# Designing a minibinder against a Pseudomonadota ATPase

The target was an ATPase from Pseudomonadota.

Target sequence: MTTITHATIVMERTYNAAPARVFHAWEDRKARERWQAPDETIQIRYEDADFRQGGRDVARCIEADGAEFLATVYYLEIRRDQRIVFTEAVAQRNANVSAALISVELSSVKTGTLQRVTMQIASFDESGMEKGYEHGWGMALDNLAKEFEQ

Starting binder sequence: DESDEELEARVERMLDRLEKKLDKLEKKAAKKGDKKTAKGAKAIKALVKKFKKDPNLDDLEELISLIMENRVSVSSFFFYYMYKFLRRRQR

Here is the predicted structure of the unmutated complex.
Amino acid sequence: MTTITHATIVMERTYNAAPARVFHAWEDRKARERWQAPDETIQIRYEDADFRQGGRDVARCIEADGAEFLATVYYLEIRRDQRIVFTEAVAQRNANVSAALISVELSSVKTGTLQRVTMQIASFDESGMEKGYEHGWGMALDNLAKEFEQ
Amino acid sequence: DESDEELEARVERMLDRLEKKLDKLEKKAAKKGDKKTAKGAKAIKALVKKFKKDPNLDDLEELISLIMENRVSVSSFFFYYMYKFLRRRQR
């Protein structure tokens, strides 16, 4: 069965940090390896990182039982401290399981930064990745707040 | 590429790990007097046990809903493997 399930998910968070600090957490490969993992059983490792408009990231997501997924990111638009727009394709054993367009918007508010993340997802072949995106990214964005606590 | 036996073993390990995580969560919540969290963990555990005995899509969808509603931390790929497991059982 060759079905594509589509979903659009919008997530908002307010962080107690200026937009430049929040932006840097997306820019910095080591920060992304920390906050993008939902919990300690997932290791994220960027094998290639080129955070610029037209750049490409390649990240490997490694689960505690050794299962691996490959995420390929292409940056379409980057406006320092304001927005990051990129595509992400997730693959397992050379087969794509999902693709998404992800838009990050940062705006200054009295208490810090309002971040809006919009994800437009194509989930392939009943993979369930649309639910995985919602749950996993929701937890990652909660973890992102921890980058600003110290 | 993963054999049916390998996938079944993986799903069993994932469910066992989730149950252990839920046991810890339930105990911690009870110690704090957090009845909502303890109740959620207990409900998910019961459904995991039911799913292990009779894997089916309706119970998986309910399990996912409870995991998301209660914000229990699982891998994004937990859902992927659970759906993959059910698809292979239908072949």
């Amino acid at each position: 069965m060759t079905t594509i399930t589509h979903a659009t998910i919008v997530m908002e968070r307010t962080y107690n940090a200026a937009p430049a600090r929040v932006f840097h957490a997306w820019e910095d490969r080591k920060a992304r390896e920390r906050w993008q993992a939902p919990d300690e059983t997932i290791q994220i490792r960027y094998e290639d990182a080129d955070f610029r408009q037209g750049g490409r990231d390649v990240a490997r997501c490694i689960e505690a039982d050794g299962a691996e997924f490959l995420a390929t990111v292409y940056y379409l638009e980057i406006r320092r401290d304001q927005r990051i727009v990129f595509t992400e394709a997730v693959a397992q054993r050379n087969a794509n399981v999902s693709a998404a367009l992800i838009s990050v918007e940062l705006s200054s508010v009295k208490t810090g930064t309002l971040q809006r993340v919009t994800m437009q997802i194509a989930s392939f072949d009943e993979s369930g990745m649309e639910k995985g995106y919602e749950h996993g990214w929701g937890m990652a964005l909660d973890n992102l707040a921890k980058e600003f606590e110290q | 590429d993963e054999s049916d036996e390998e996938l079944e073993a993986r799903v069993e390990r994932m469910l066992d790990r989730l149950e252990k995580k839920l046991d810890k969560l339930e105990k911690k919540a009870a110690k704090k007097g957090d009845k909502k969290t303890a109740k959620g963990a207990k409900a998910i555990k019961a459904l995991v046990k039911k799913f292990k005995k009779d894997p089916n899509l309706d119970d998986l969808e309910e399990l996912i809903s409870l995991i998301m509603e209660n914000r229990v931390s699982v891998s994004s790929f937990f859902f992927y493997y659970m759906y993959k497991f059910l698809r292979r059982r239908q072949r």

Every structure and binding outcome here was computed, and nothing was measured.

## 1. M68I

Predicted binding by the M68I mutant resembled that of the parent sequence, so the change was not kept. Isoleucine lay against the target's helical residues E134 and H135 just as methionine had, suggesting that either hydrophobic side chain could cover this patch.

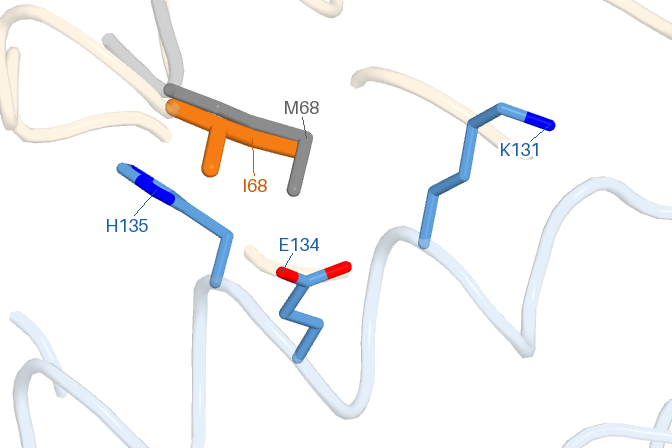
M68I beside target K131, E134 and H135, with the old side chain gray, the new one orange and target residues blue. Only one of the repeated predictions is pictured each time, with dashes for its possible hydrogen bonds; the text follows the consensus of the predictions, so the two can differ.

## 2. R13V, V72S, S73D, Y83K

The R13V/V72S/S73D/Y83K mutant behaved as a compromised binder in the predictions and was dropped. Binder S73 had hydrogen-bonded to target D39, and aspartate replaced that bond with a probably repulsive pairing of negative charges. K83 lost the tyrosine's hydrogen bond to target K131, while S72 preserved the backbone bond to target H135.

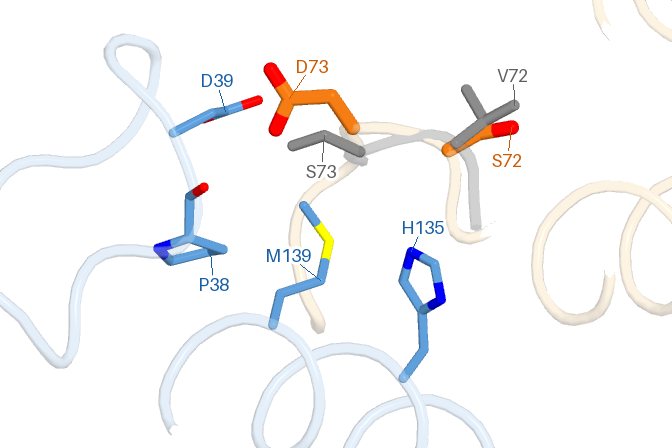
S73D and V72S with target P38, D39, H135 and M139.

## 3. R13K, I67L, S75Q, Y80F

Swapping in R13K, I67L, S75Q and Y80F gave a weaker predicted binder, and the parent sequence stayed. L67 only grazed target H135, where isoleucine had packed. Q75 shifted the serine's hydrogen bond from target E63 to D65. F80 gave up a hydrogen bond to target Q92 but reached M129. No single change could be blamed.

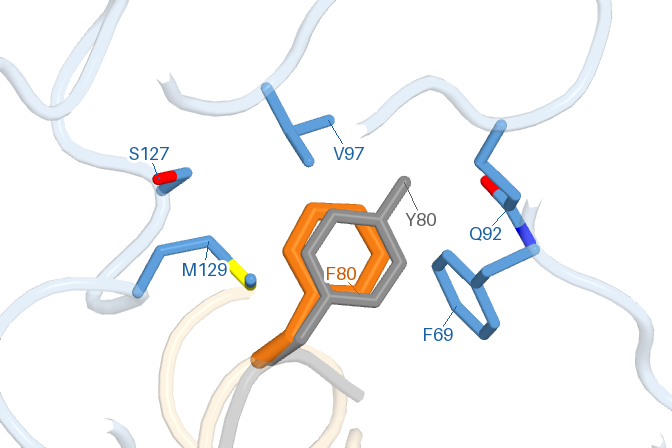
Y80F among target F69, Q92, V97, S127 and M129.

## 4. S75Y, S76T, F77Y, F79Y

The S75Y/S76T/F77Y/F79Y mutant was expected to bind far more weakly than the parent sequence and was discarded. In the binder's loop, Y75 lost the serine's hydrogen bond to target E63. Y77 brought a hydroxyl into the largely nonpolar patch of target C61, F69, V90 and M129, where burying it may have been costly. A new hydrogen bond from Y79 to target H135 did not rescue the combination.

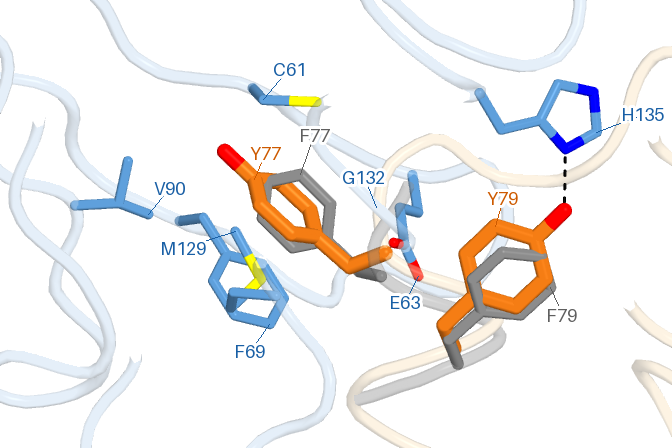
F77Y and F79Y with target C61, E63, F69, V90, M129, G132 and H135.

## 5. R13H, R71M, F78T, Y83F

In terms of modelled binding, R13H/R71M/F78T/Y83F was a step backward from the parent sequence and was not adopted. M71 removed a positive charge near the target's R13, but also the salt bridge to target D142. F83 still rested on target G128 but could no longer hydrogen-bond to K131. Those lost polar links may have mattered, since neither H13 nor T78 made steady target contact.

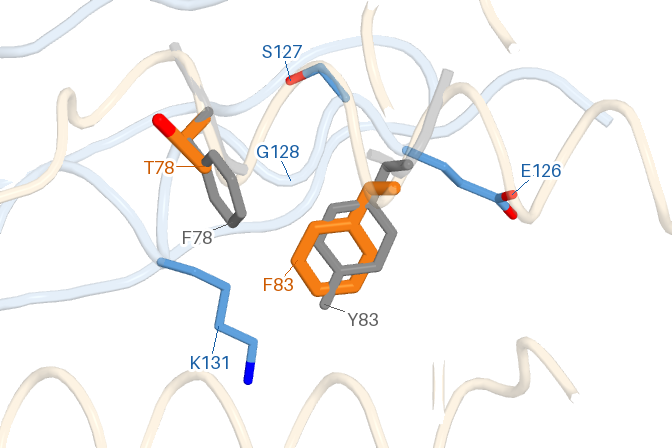
Y83F and F78T with target E126, S127, G128 and K131.

## 6. S73P, S76P, F78I, Y80F

The S73P/S76P/F78I/Y80F mutant was predicted to bind more strongly and became the parent sequence. At the start of the binder's fourth helix, S76 had hardly reached the target, whereas P76 nestled against target P38, I42, G132 and G136. Proline suits a helix's first turn, and those glycines leave room for its ring.

F80 exchanged the hydrogen bond to target Q92 for packing on M129, P73 gave up the bond to target D39, and I78 made no steady contact. Better nonpolar fit plausibly outweighed the lost bonds, though no change was tested alone.

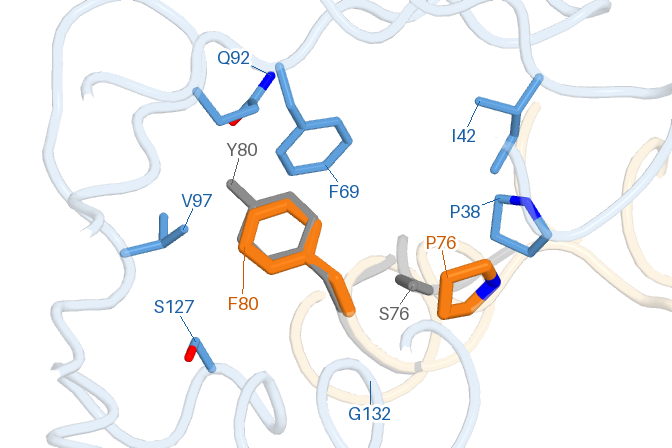
Y80F and S76P with target P38, I42, F69, Q92, V97, S127 and G132.

## 7. D1S, D16R, P73S, P76F

Computed binding by the D1S/D16R/P73S/P76F mutant trailed that of the parent sequence, which was retained. S73 recovered its hydrogen bond to target D39, but F76 lost the proline's contact with target G132, and binder V74 lost its backbone bond to target H135. The large ring may have fitted this spot less well.

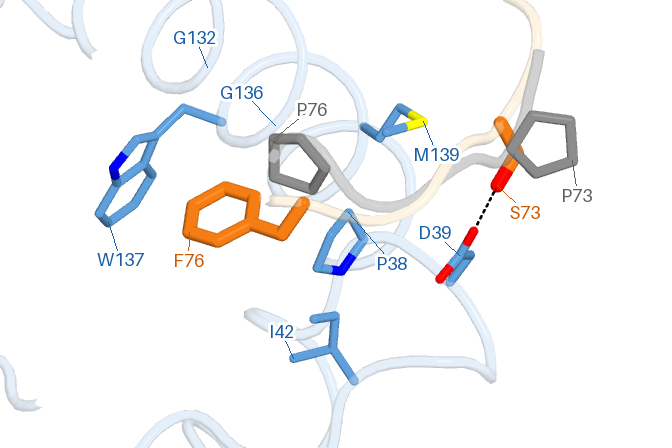
P76F and P73S with target P38, D39, I42, G132, G136 and M139.

## 8. V74R, S75Y, F77Y, Y83S

The V74R/S75Y/F77Y/Y83S mutant came out as a severely compromised binder in the modelling and was rejected. It could not be placed reliably on the target, so its contacts were unknown. In the parent sequence, S75 had bonded to target E63 and F77 had packed against target I42, C61, E63 and F69. Tyrosines at both positions also appeared in mutant 4, casting suspicion on that pair.

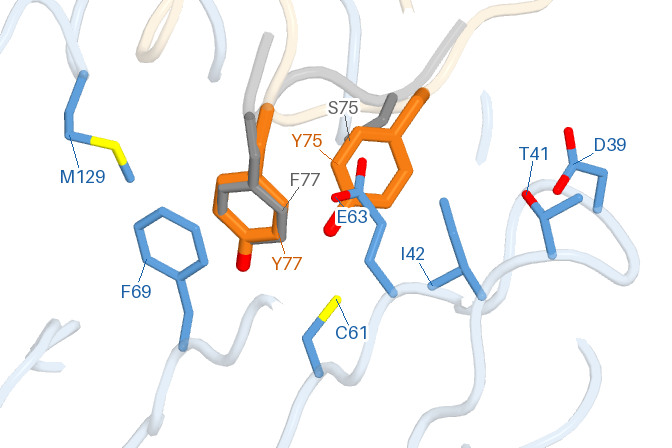
F77Y and S75Y with target D39, T41, I42, C61, E63, F69 and M129.

## 9. S65D

With S65D swapped in, the binder was predicted to bind much like the parent sequence, and the change was left out. The serine, in the binder's third helix, had no lasting target contact. Aspartate only brushed target K131, forming no salt bridge despite the opposite charges.

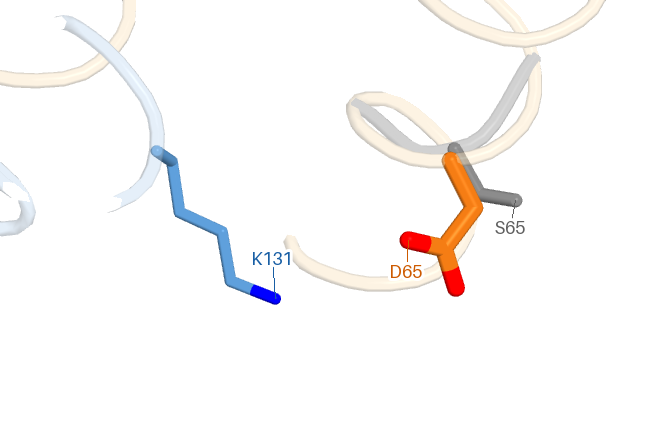
S65D near target K131.

## 10. I64A

The I64A mutant was expected to bind on par with the parent sequence and was not carried forward. Alanine still touched target K131, so isoleucine's extra bulk apparently added little. A new hydrogen bond between binder Y81 and target Q92 brought no evident net gain.

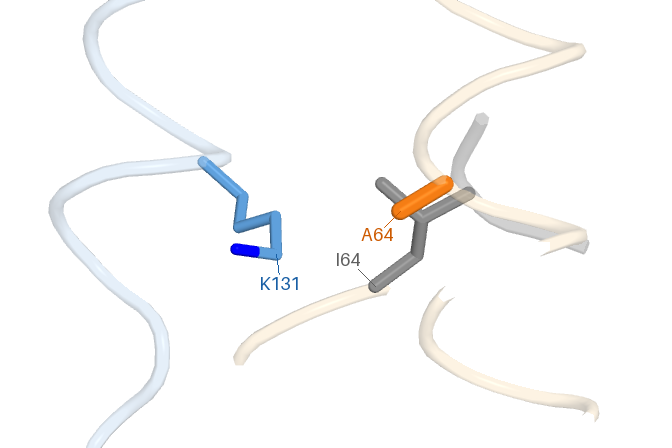
I64A beside target K131.

## 11. F77V, F80E, K84H, R87E

For predicted binding, F77V/F80E/K84H/R87E was a setback relative to the parent sequence and was abandoned. The smaller V77 no longer reached target I42 or C61. E80 gained a salt bridge to target R93 but lost the ring's packing on F69 and M129, and E87 lost the arginine's hold on target E126. The new charge pair seemed a poor exchange for aromatic packing.

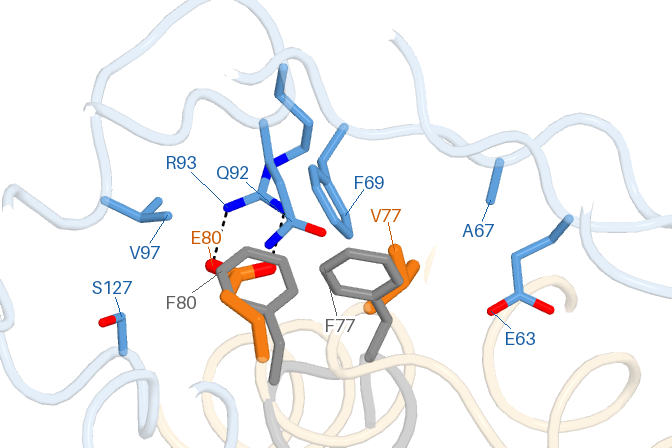
F80E and F77V with target E63, A67, F69, Q92, R93, V97 and S127.

## 12. A46K

The models suggested that the A46K mutant bound about as strongly as the parent sequence, which stayed in place. Neither alanine nor lysine at this site in the binder's second helix engaged the target, consistent with the neutral result.

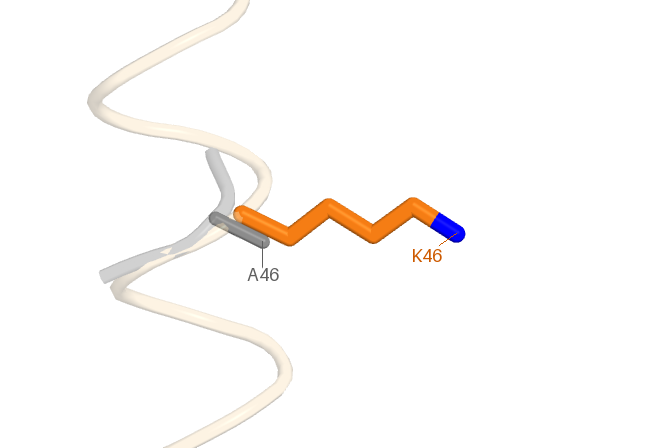
A46K, with no target residue close enough to be drawn.

## 13. P73E

Modelled binding by the P73E mutant was similar to that of the parent sequence, and proline was retained. P73 had only skimmed target D39 and M139, while glutamate packed on M139. This loop position evidently tolerated an acid, so charge alone was an uncertain explanation for mutant 2.

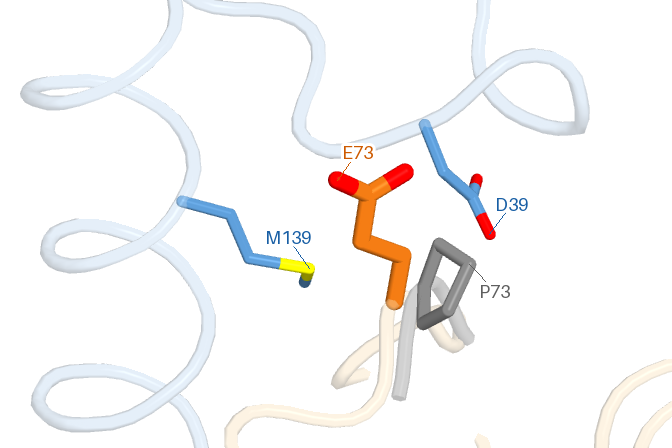
P73E with target D39 and M139.

## 14. M68I

The M68I mutant behaved as an improved binder in the predictions and became the parent sequence. Isoleucine again covered target E134 and H135, as methionine had. The only new interaction put binder R10 near the like-charged target R93, so the contacts did not explain the gain. Given the neutral result in mutant 1, the benefit may have depended on the changes from mutant 6.

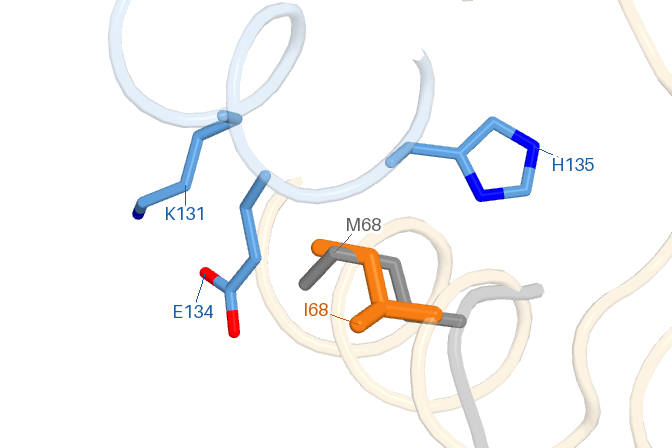
M68I beside target K131, E134 and H135.

## 15. R10Q, R71M, F79Y, R87E

Introducing R10Q, R71M, F79Y and R87E left a much weaker predicted binder, and none was kept. Q10 reduced a salt bridge with target D65 to a hydrogen bond, M71 lost the bridge to target D142, and E87 let go of target E126. Stripping arginines from these acidic partners was a likely cost. Y79 bonded to target H135, but binder I67 and V74 lost their contacts with that histidine.

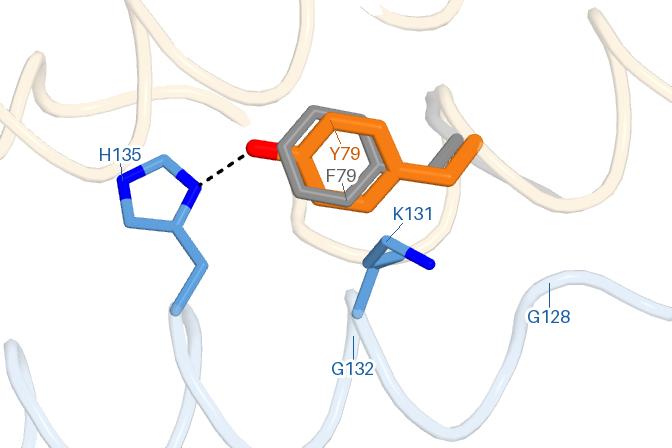
F79Y with target G128, K131, G132 and H135.

## 16. E2I, I68F, P76Q, I78F

The E2I/I68F/P76Q/I78F mutant was expected to show far weaker binding than the parent sequence and was set aside. Q76 touched only target G132, losing the proline's packing on P38 and G136. F68 extended to target K131, while I2 and F78 made only glancing contact. As in mutant 7, replacing P76 coincided with losing the backbone bond from binder V74 to target H135, hinting that the proline helped position the loop.

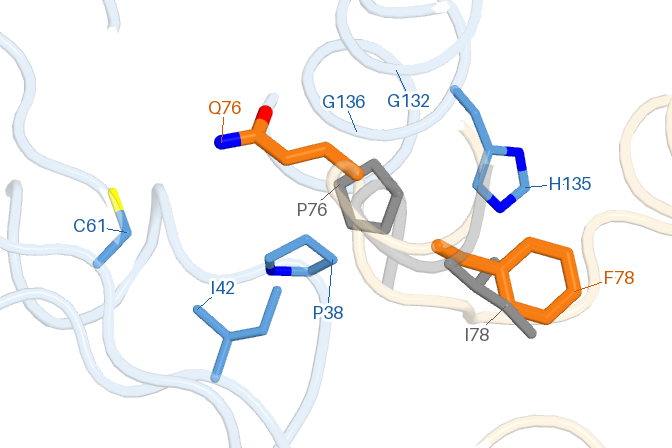
P76Q and I78F with target P38, I42, C61, G132, H135 and G136.

## 17. E12K, M14K, Y81F, Y83N

In terms of computed binding, E12K/M14K/Y81F/Y83N was an improvement over the parent sequence, and all four changes were kept. In the binder's first helix, M14 had scarcely touched target E63 and D65, whereas K14 formed salt bridges with both. N83 still lay on target G128 and added hydrogen bonds to the backbone of E126 and S127, a natural role for a short amide. F81 preserved the packing on target A67 and F69, and K12 made no steady contact. K14 and N83 were the likeliest contributors, although neither was isolated.

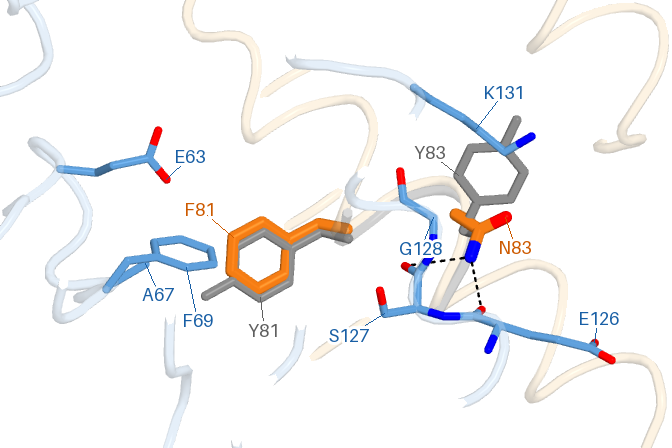
Y83N and Y81F with target E63, A67, F69, E126, S127, G128 and K131.

## What the target wants from a binder

Mutant 17 was the best design overall, with a confidently modelled interface and far better predicted binding than the starting binder. It carried E12K, M14K, M68I, S73P, S76P, F78I, Y80F, Y81F and Y83N.

Final binder sequence: DESDEELEARVKRKLDRLEKKLDKLEKKAAKKGDKKTAKGAKAIKALVKKFKKDPNLDDLEELISLIIENRVPVSPFIFFFMNKFLRRRQR

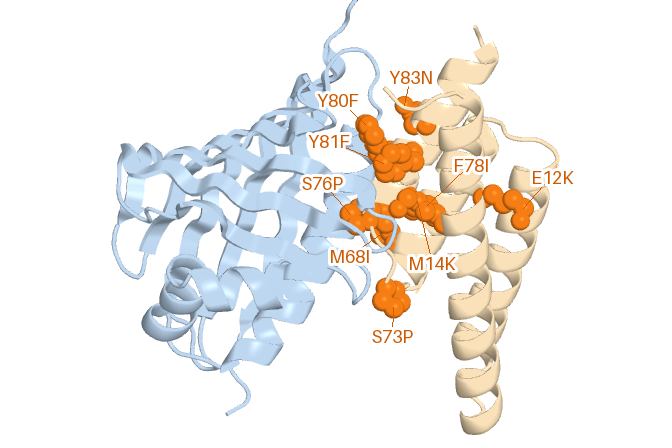
The final complex, with the target pale blue, the binder pale orange and side chains that differ from the start as orange spheres.

The predictions favored a nonpolar core on the binder's fourth helix: compact P76 against target P38, G132 and G136, and phenylalanines at 77, 80 and 81 around target F69. Binder F79, I67 and I68 packed on target H135, which also bonded to the backbone of binder V72 and V74.

Around that core, they favored a small hydrogen-bonding serine at binder position 75 for target E63, and asparagine at 83 for the target's E126–G128 loop. Positive side chains suited the acidic rim, with binder R10 and K14 meeting target D65 and E63, K21 meeting D39 and E40, R71 meeting D142, and R87 meeting E126. Single changes at binder positions 46, 64, 65 and 73 made little difference.

The predictions disfavored designs with tyrosine at binder positions 75, 77 or 79, larger residues in place of P76, a shrunken or charged aromatic core, or loss of R71 or R87. Each of these came bundled with other changes, so their individual costs remained uncertain.